An aspartate partway along a helix sits at the centre of this site on tRNA(adenine(34)) deaminase, with glutamines and alanines around it and a hydrophobic strand alongside. The binder is a nanobody, numbered sequentially rather than by an antibody scheme. All structures and binding changes here are computed, not measured.

Target: MDKFMQAAIDQARQGLAAGGIPIGSVLVKDGQIVGVGHNRRVQDGDPITHAEIDCLRRAGRIGSYRGTTLYSTLMPCYLCAGAVVQFGIKRVLAGESQTFSGAREFMEHHGVEVIDLNLSECQTMMREFIAQKPELWYEDIGQL

Starting nanobody: EVQLVESGGGLVQAGGSLRLSCVASGIINDRSILAWYRQPPGNERDWVATINGSSTYYADSVKGRFTVSRDNAKNTLYLQMNSLEPEDTATYYCWDLLRVIWGQGTLVTVSS

Here is the predicted structure of the unmutated complex.
């Protein structure tokens, strides 16, 4: 298991344990984690703070996002992919895309290297959540 | 180079209690994100509990029975395990999320 993806999974589990959607992210620069986050729709009543957005917010003003790698337990959606492209993040590793295909092609079109790790742990975590709380998931992806 | 060393594992009867410790060779403080994981024999490593600042989080299987805590002065993470069940048998690992390091683990065996 990639150590940075393990850290993103831990963030997803913290989010789940607090009642939210189990998606986590970390931002890495020069081999160090500079931001962490998880989906906060439920915990904070904040529909736009997805894991990636929380991660970037907690990273703060690091000057430049160039040379960073974003790890997310789920393929980023269009909202989060927009932030990736806007800030010049050139490398994204996704834990899985089976439960949500996200905005992979959009990021790749803008020169982002996207690697899908296809991890069964990430897939199982999302499938179990969606089975238990499908309305929260469909709300988060705009499909209610 | 920071290292994490777990201790406190052992053999205990069902219904019993154990307290695990994880001592870091570096500073642990309120900005640390620290967790306990466990690996049952022949199975994958499972998340147990996390402490992040003053907040604590637990897997459903241990909620109400296990308590995670941190002593910053001693650079130590604790796991108080009560009402132990045979299903709690595993090697327990501590995890420092920001440093991306694991301890070497301590074995807990719960006999029926």
């Amino acid at each position: 298991m990639d150590k940075f993806m393990q850290a993103a999974i831990d963030q997803a589990r913290q989010g789940l344990a607090a009642g939210g959607i189990p998606i986590g992210s970390v931002l890495v620069k020069d081999g160090q984690i500079v931001g962490v986050g998880h989906n906060r729709r439920v915990q904070d009543g904040d529909p736009i703070t997805h894991a990636e957005i929380d991660c970037l917010r907690r990273a703060g003003r690091i000057g430049s996002y160039r040379g960073t790698t974003l790890y997310s337990t789920l393929m980023p959606c269009y909202l989060c992919a927009g932030a990736v492209v806007q800030f010049g993040i050139k490398r994204v590793l996704a834990g899985e895309s089976q439960t949500f295909s996200g905005a992979r092609e959009f990021m790749e079109h803008h020169g982002v290297e996207v690697i899908d790790l296809n991890l069964s742990e990430c897939q199982t975590m999302m499938r179990e959540f969606i089975a238990q709380k499908p309305e929260l998931w469909y709300e988060d992806i705009g499909q209610l | 180079e920071v290292q994490l060393v777990e201790s406190g594992g052992g053999l205990v009867q069902a219904g019993g209690s154990l307290r695990l410790s994880c001592v870091a060779s570096g500073i642990i403080n309120d900005r640390s994100i620290l967790a306990w994981y466990r690996q049952p024999p022949g199975n994958e490593r499972d998340w147990v509990a996390t402490i992040n600042g003053s907040s604590t989080y637990y897997a459903d299987s241990v909620k109400g029975r296990f308590t995670v805590s941190r002593d910053n002065a001693k650079n130590t993470l604790y796991l108080q395990m009560n009402s132990l069940e045979p299903e709690d048998t595993a090697t327990y690992y501590c995890w420092d999320l920001l440093r991306v390091i694991w301890g070497q683990g301590t074995l807990v065996t719960v006999s029926s």

That aspartate, target Asp10, initially hydrogen-bonds to binder Thr50 and Trp95. CDR2 covers the helix around target Gln14, while CDR3 covers its start and reaches the strand. Each mutant is built on and compared with the best design so far, the reference.

N52D and V100T replace Asn52, hydrogen-bonded to target Gln14, and Val100, resting against target Lys3, Phe4 and Ile33. Predicted binding is judged better, and both carry forward. Asp52 keeps the bond and adds packing against Gln14, while Thr100 keeps valine's neighbours. Either replacement could be responsible.

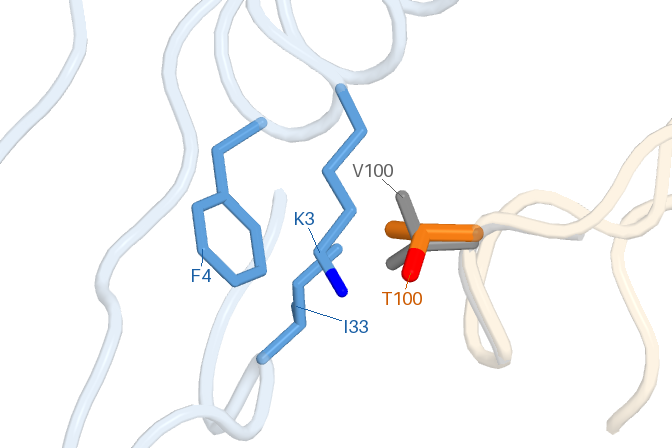
V100T beside target Lys3, Phe4 and Ile33, with the old side chain gray, the new one orange and target residues blue. These views use one predicted model apiece and draw its polar contacts as dashes; a bond that most other predictions lack is treated as absent in the text.

L97F and L98I alter CDR3, where Leu97 lies against target Ala7 and Asp10 and Leu98 grazes target Ile33 and Val36. Put simply, the mutant is predicted to stick far less tightly. No reliable pose emerges, though phenylalanine may be too bulky so near the helix.

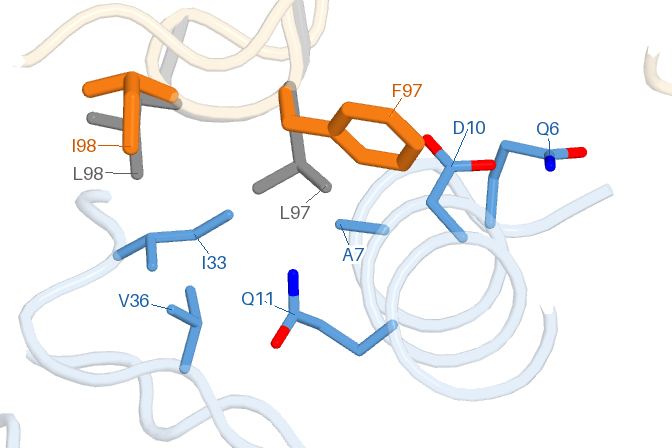
L97F and L98I laid onto the reference pose, near target Ala7, Asp10, Ile33 and Val36.

Y58W replaces a tyrosine that brushes target Ala17, and L97K puts a charge where leucine meets Ala7 and Asp10. The mutant is predicted to bind more weakly than the reference. It docks differently, with Lys97 hydrogen-bonding to target Ser101 and Gly102 and salt-bridging to Glu105, while Trp58 finds no lasting partner. Attractive new contacts need not mean a better interface.

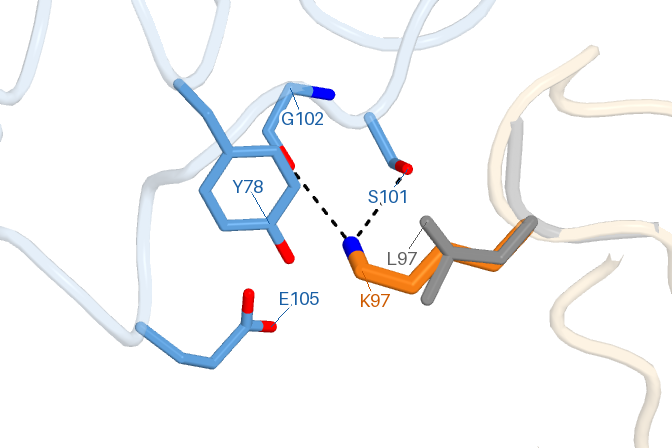
L97K near target Ser101, Gly102 and Glu105, with the old binder laid onto the new pose.

D52E, W95Y and L98Y change Asp52 on target Gln14, Trp95 on Gln6, Ala7 and Asp10, and Leu98 at the edge of the strand. In predicted binding, the trio beats the reference, and it carries forward. Glu52 forms a salt bridge with target Arg58, and Tyr98 covers target Ile33 and Val36. Tyr95 lies against Asp10, where binder Tyr37 loses its packing. Longer reach at 52 and 98 plausibly helps.

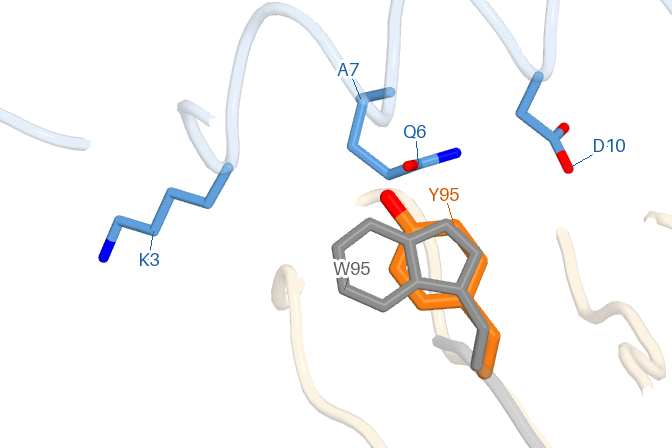
W95Y with target Lys3, Gln6, Ala7 and Asp10.

Y95M, L97I and T100V replace Tyr95 on target Asp10, Leu97 on Ala7 and Asp10, and Thr100 on Lys3, Phe4 and Ile33. Against the reference, computed binding is judged far worse. With no trustworthy pose, blaming the lost ring or the added branching is guesswork.

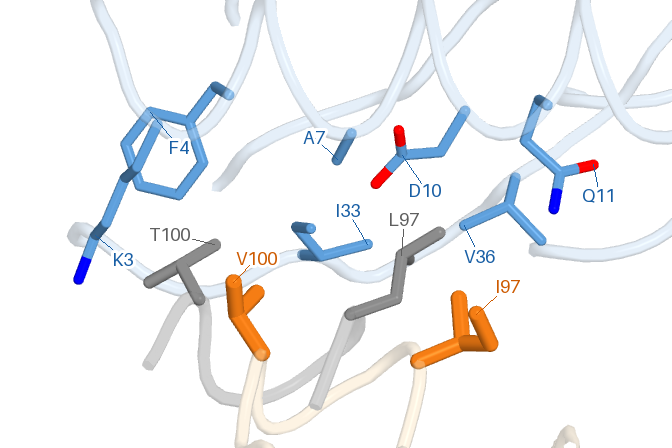
L97I and T100V with target Lys3, Phe4, Ala7, Asp10 and Ile33.

T50A trims a threonine now barely reaching target Asp10 and Gln14, and Y95W swaps the tyrosine on Asp10 back to tryptophan. The pair is predicted to make the binder stick far more tightly, giving a new reference. Trp95 lies against Gln6 and Ala7, Ala50 skims Gln14, and binder Trp47 gains packing on Gln14. The broad indole probably suits this helix face, and alanine may make room, but their effects are not separated.

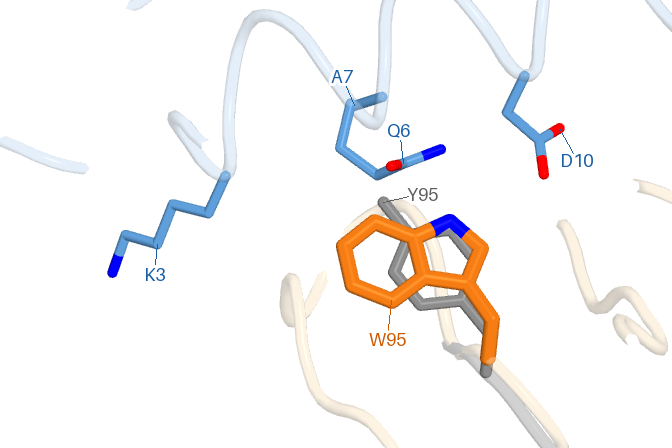
Y95W with target Lys3, Gln6, Ala7 and Asp10.

I33R changes the binder's own Ile33, in CDR1, which lightly touches target Asp10, Gln11, Gln14, Val36 and Arg58. With it, E52W replaces the glutamate bonded to Gln14 and Arg58, and T100L enlarges the threonine by Lys3 and Phe4. The mutant is expected to show much weaker binding. It cannot be placed with confidence; losing an acid and adding a positive charge near Arg58 may be unfavourable.

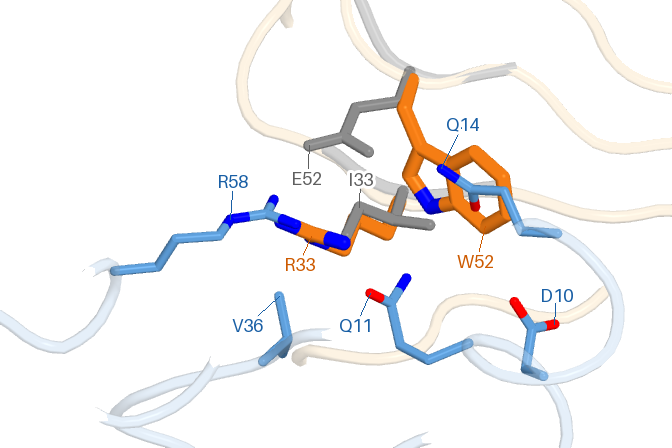
I33R and E52W laid onto the reference pose, near target Asp10, Gln14 and Arg58.

Y98F takes the hydroxyl from the ring on target Ile33 and Val36, and T100G removes the side chain on Lys3, Phe4 and Ile33. This is predicted to make an inferior binder. Phe98 keeps the strand contacts, but Gly100 only grazes Lys3, Glu52 loses its bond to Gln14, and Trp95 leaves Ala7. Glycine may loosen the loop.

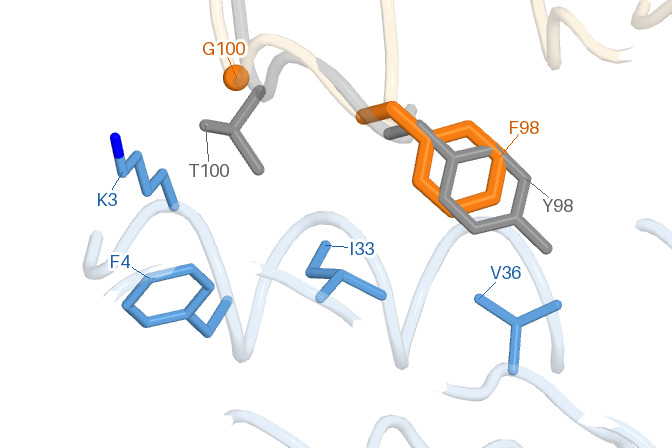
Y98F and T100G with target Lys3, Phe4, Ile33 and Val36.

Y57N, L97V and T100V replace Tyr57 on target Gln14 and Ala18, Leu97 on Ala7 and Asp10, and Thr100 at the helix start. Modelled binding comes out far worse. Asn57 meets Ala17 instead, Val97 makes only glancing contact, and Val100 keeps threonine's partners. Binder Ala50 gains packing on Gln14, but Glu52 loses its bond there. Thinner coverage of the helix is a likely cost.

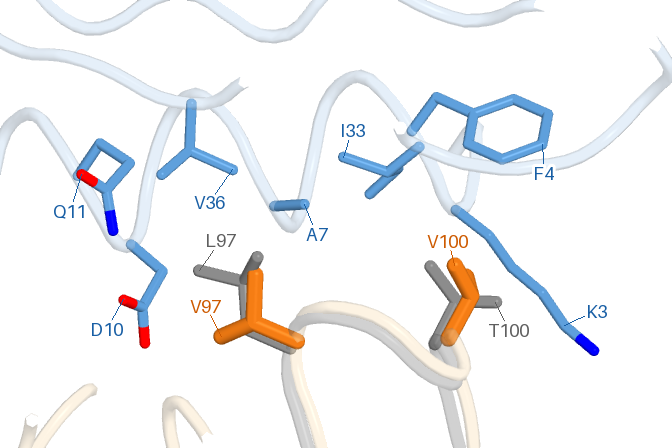
L97V and T100V with target Lys3, Phe4, Ala7, Asp10 and Ile33.

E52W and W95Y replace the glutamate holding target Gln14 and Arg58 and the indole on Gln6 and Ala7. In short, the predicted grip is far looser, and no convincing pose appears. Tyr95 docks in an earlier reference, whereas neither mutant with Trp52 does, so suspicion leans toward position 52.

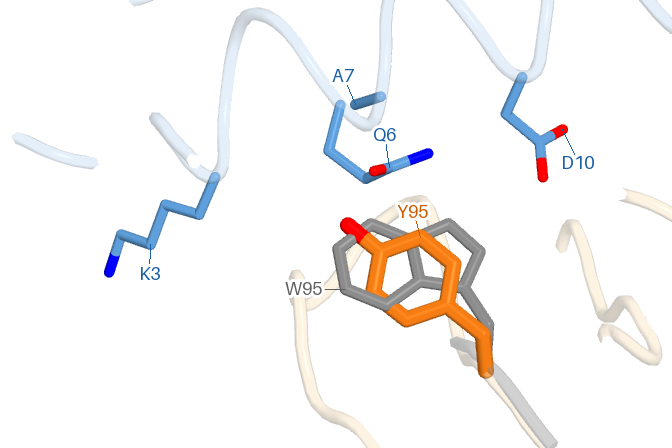
W95Y laid onto the reference pose, near target Gln6, Ala7 and Asp10.

E52Q neutralises that same glutamate, while L97I reshapes the leucine on target Ala7 and Asp10. The mutant is predicted to show much weaker binding. Ile97 keeps leucine's partners, but Gln52 offers Arg58 only a hydrogen bond and no longer bonds to Gln14. The missing charge is a plausible cause, although isoleucine may contribute.

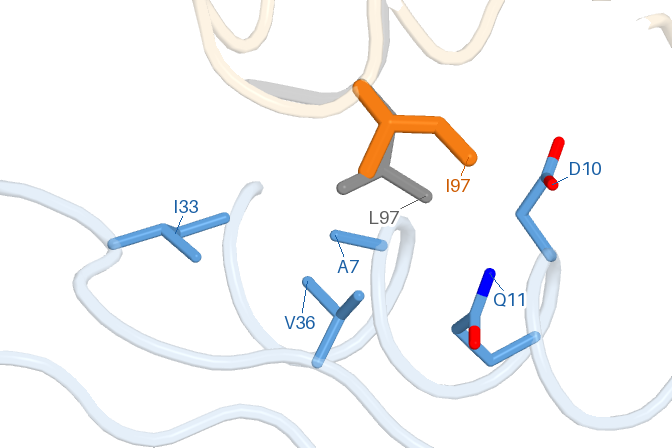
L97I with target Ala7, Asp10, Gln11, Ile33 and Val36.

W95M and Y98V remove the rings lying on target Gln6 and Ala7 and on target Ile33 and Val36. As a binder, this one is expected to be far inferior to the reference. Its placement is uncertain, but smaller side chains probably cannot cover helix and strand as the aromatics do.

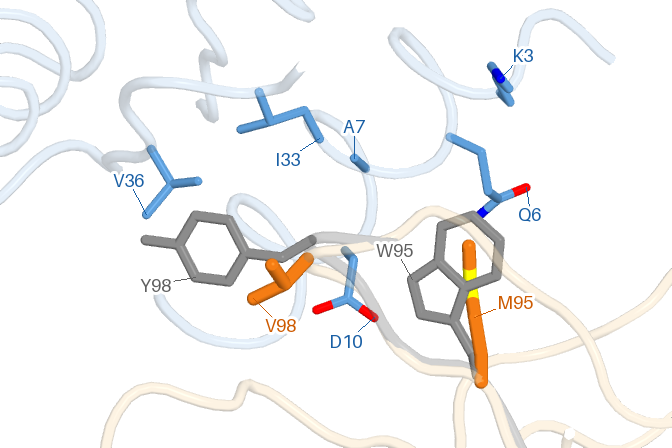
W95M and Y98V laid onto the reference pose, near target Gln6, Ala7, Ile33 and Val36.

S32T, Y98M and T100V change a CDR1 serine with no stable target contact, Tyr98 on the strand, and Thr100 at the helix start. Predicted binding is judged far worse. Thr32 still has no steady partner, Val100 keeps threonine's contacts, and Met98 holds target Ile33 but misses Val36, which may explain part of the drop.

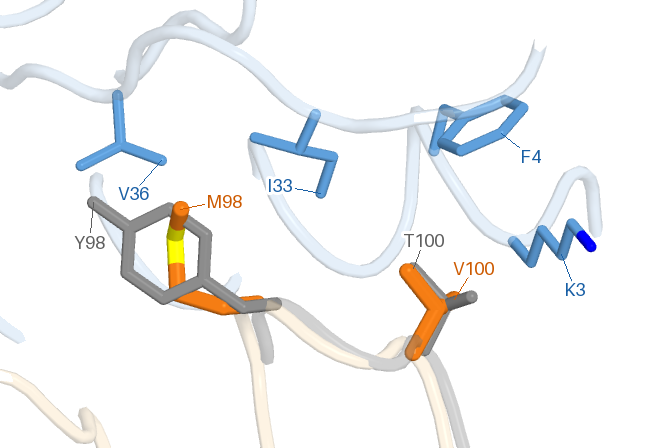
T100V and Y98M with target Lys3, Phe4, Ile33 and Val36.

Y58L and T100P replace the tyrosine skimming target Ala17 and the threonine on Lys3, Phe4 and Ile33. The binder is expected to stick less tightly. Leu58 still skims Ala17, but Pro100 retains only Lys3, and binder Trp95 loses Ala7. Proline may distort CDR3.

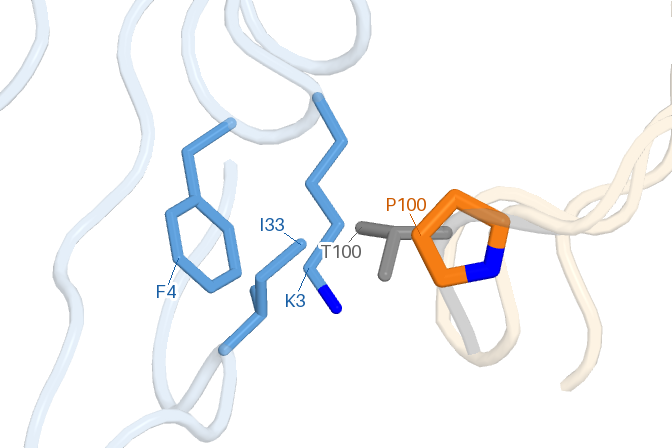
T100P with target Lys3, Phe4 and Ile33.

L97V and T100A shorten the leucine on target Ala7 and Asp10 and the threonine on Lys3, Phe4 and Ile33. Predicted binding is on par with the reference, which stays in place. Val97 keeps Asp10 and Ala100 keeps Lys3. The contacts do not explain why losing the rest is tolerated.

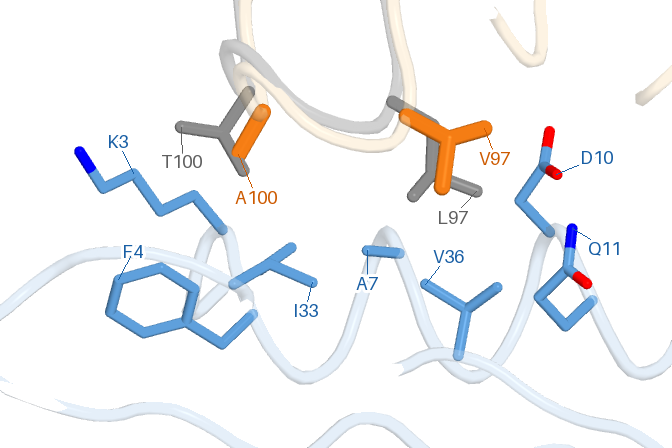
L97V and T100A with target Lys3, Phe4, Ala7, Asp10 and Ile33.

Y57L and W95R exchange the rings on target Gln14 and Ala18 and on Gln6 and Ala7. These leave modelled binding far below the reference. No dependable pose is found. Arginine might seem a natural partner for nearby Asp10, but it probably substitutes poorly for an indole, and the loss of Tyr57 may matter too.

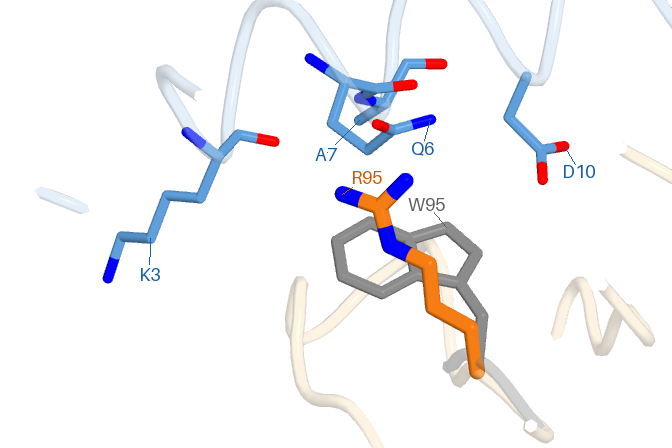
W95R laid onto the reference pose, near target Gln6, Ala7 and Asp10.

Y98M and T100V, now without S32T, replace Tyr98 on target Ile33 and Val36 and Thr100 on Lys3, Phe4 and Ile33. Computed binding is judged worse. Val100 keeps its neighbours and Met98 again misses Val36, a likely cost. The drop is smaller than with S32T included, suggesting that replacement does harm in a way the contacts do not reveal.

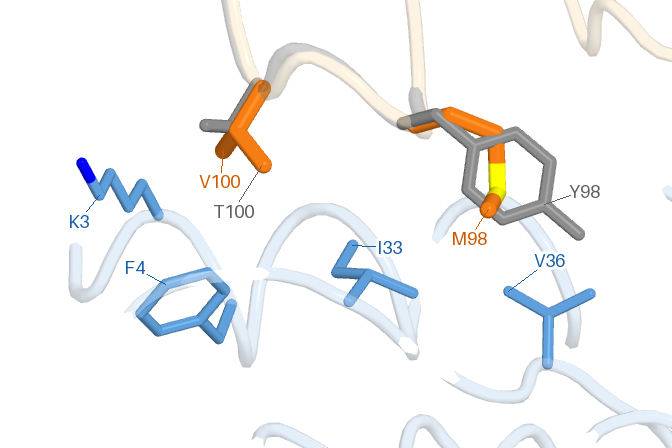
T100V and Y98M beside target Lys3, Phe4, Ile33 and Val36.

The best design overall is the reference established by T50A and Y95W. It differs from the start by T50A, N52E, L98Y and V100T, and is predicted to bind far better, with a confidently modelled interface.

Final nanobody: EVQLVESGGGLVQAGGSLRLSCVASGIINDRSILAWYRQPPGNERDWVAAIEGSSTYYADSVKGRFTVSRDNAKNTLYLQMNSLEPEDTATYYCWDLYRTIWGQGTLVTVSS

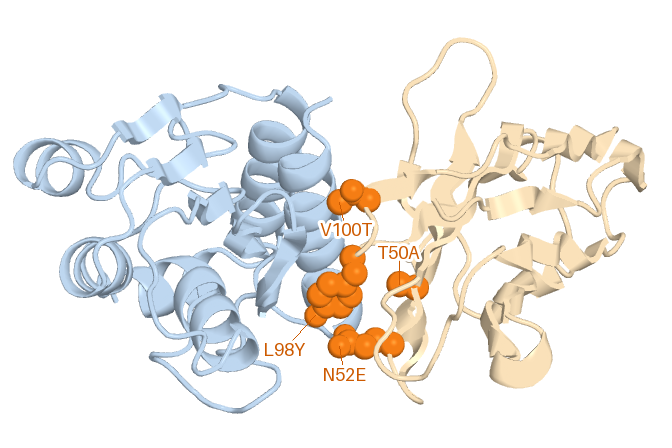
The whole final complex, with the target pale blue, the binder pale orange and side chains that differ from the start as orange spheres.

The predictions favor broad aromatic cover along the target helix: binder Trp95 on Gln6 and Ala7, and Tyr57 on Gln14 and Ala18. The untested framework residues Trp47 and Trp102 extend that cover, while Tyr37 hydrogen-bonds to target Gln6 and Asp10. They also favor glutamate at 52 to reach target Gln14 and Arg58, a ring at 98 across target Ile33 and Val36, and perhaps a small residue at 50. Leucine at 97 and threonine at 100 fit, although valine and alanine there together do about as well.

Because the replacements come in groups, the warnings are inferences too. The predictions argue against removing the rings at 57, 95 or 98, putting glutamine or tryptophan at 52, adding bulk or charge at 97, and using glycine or proline at 100.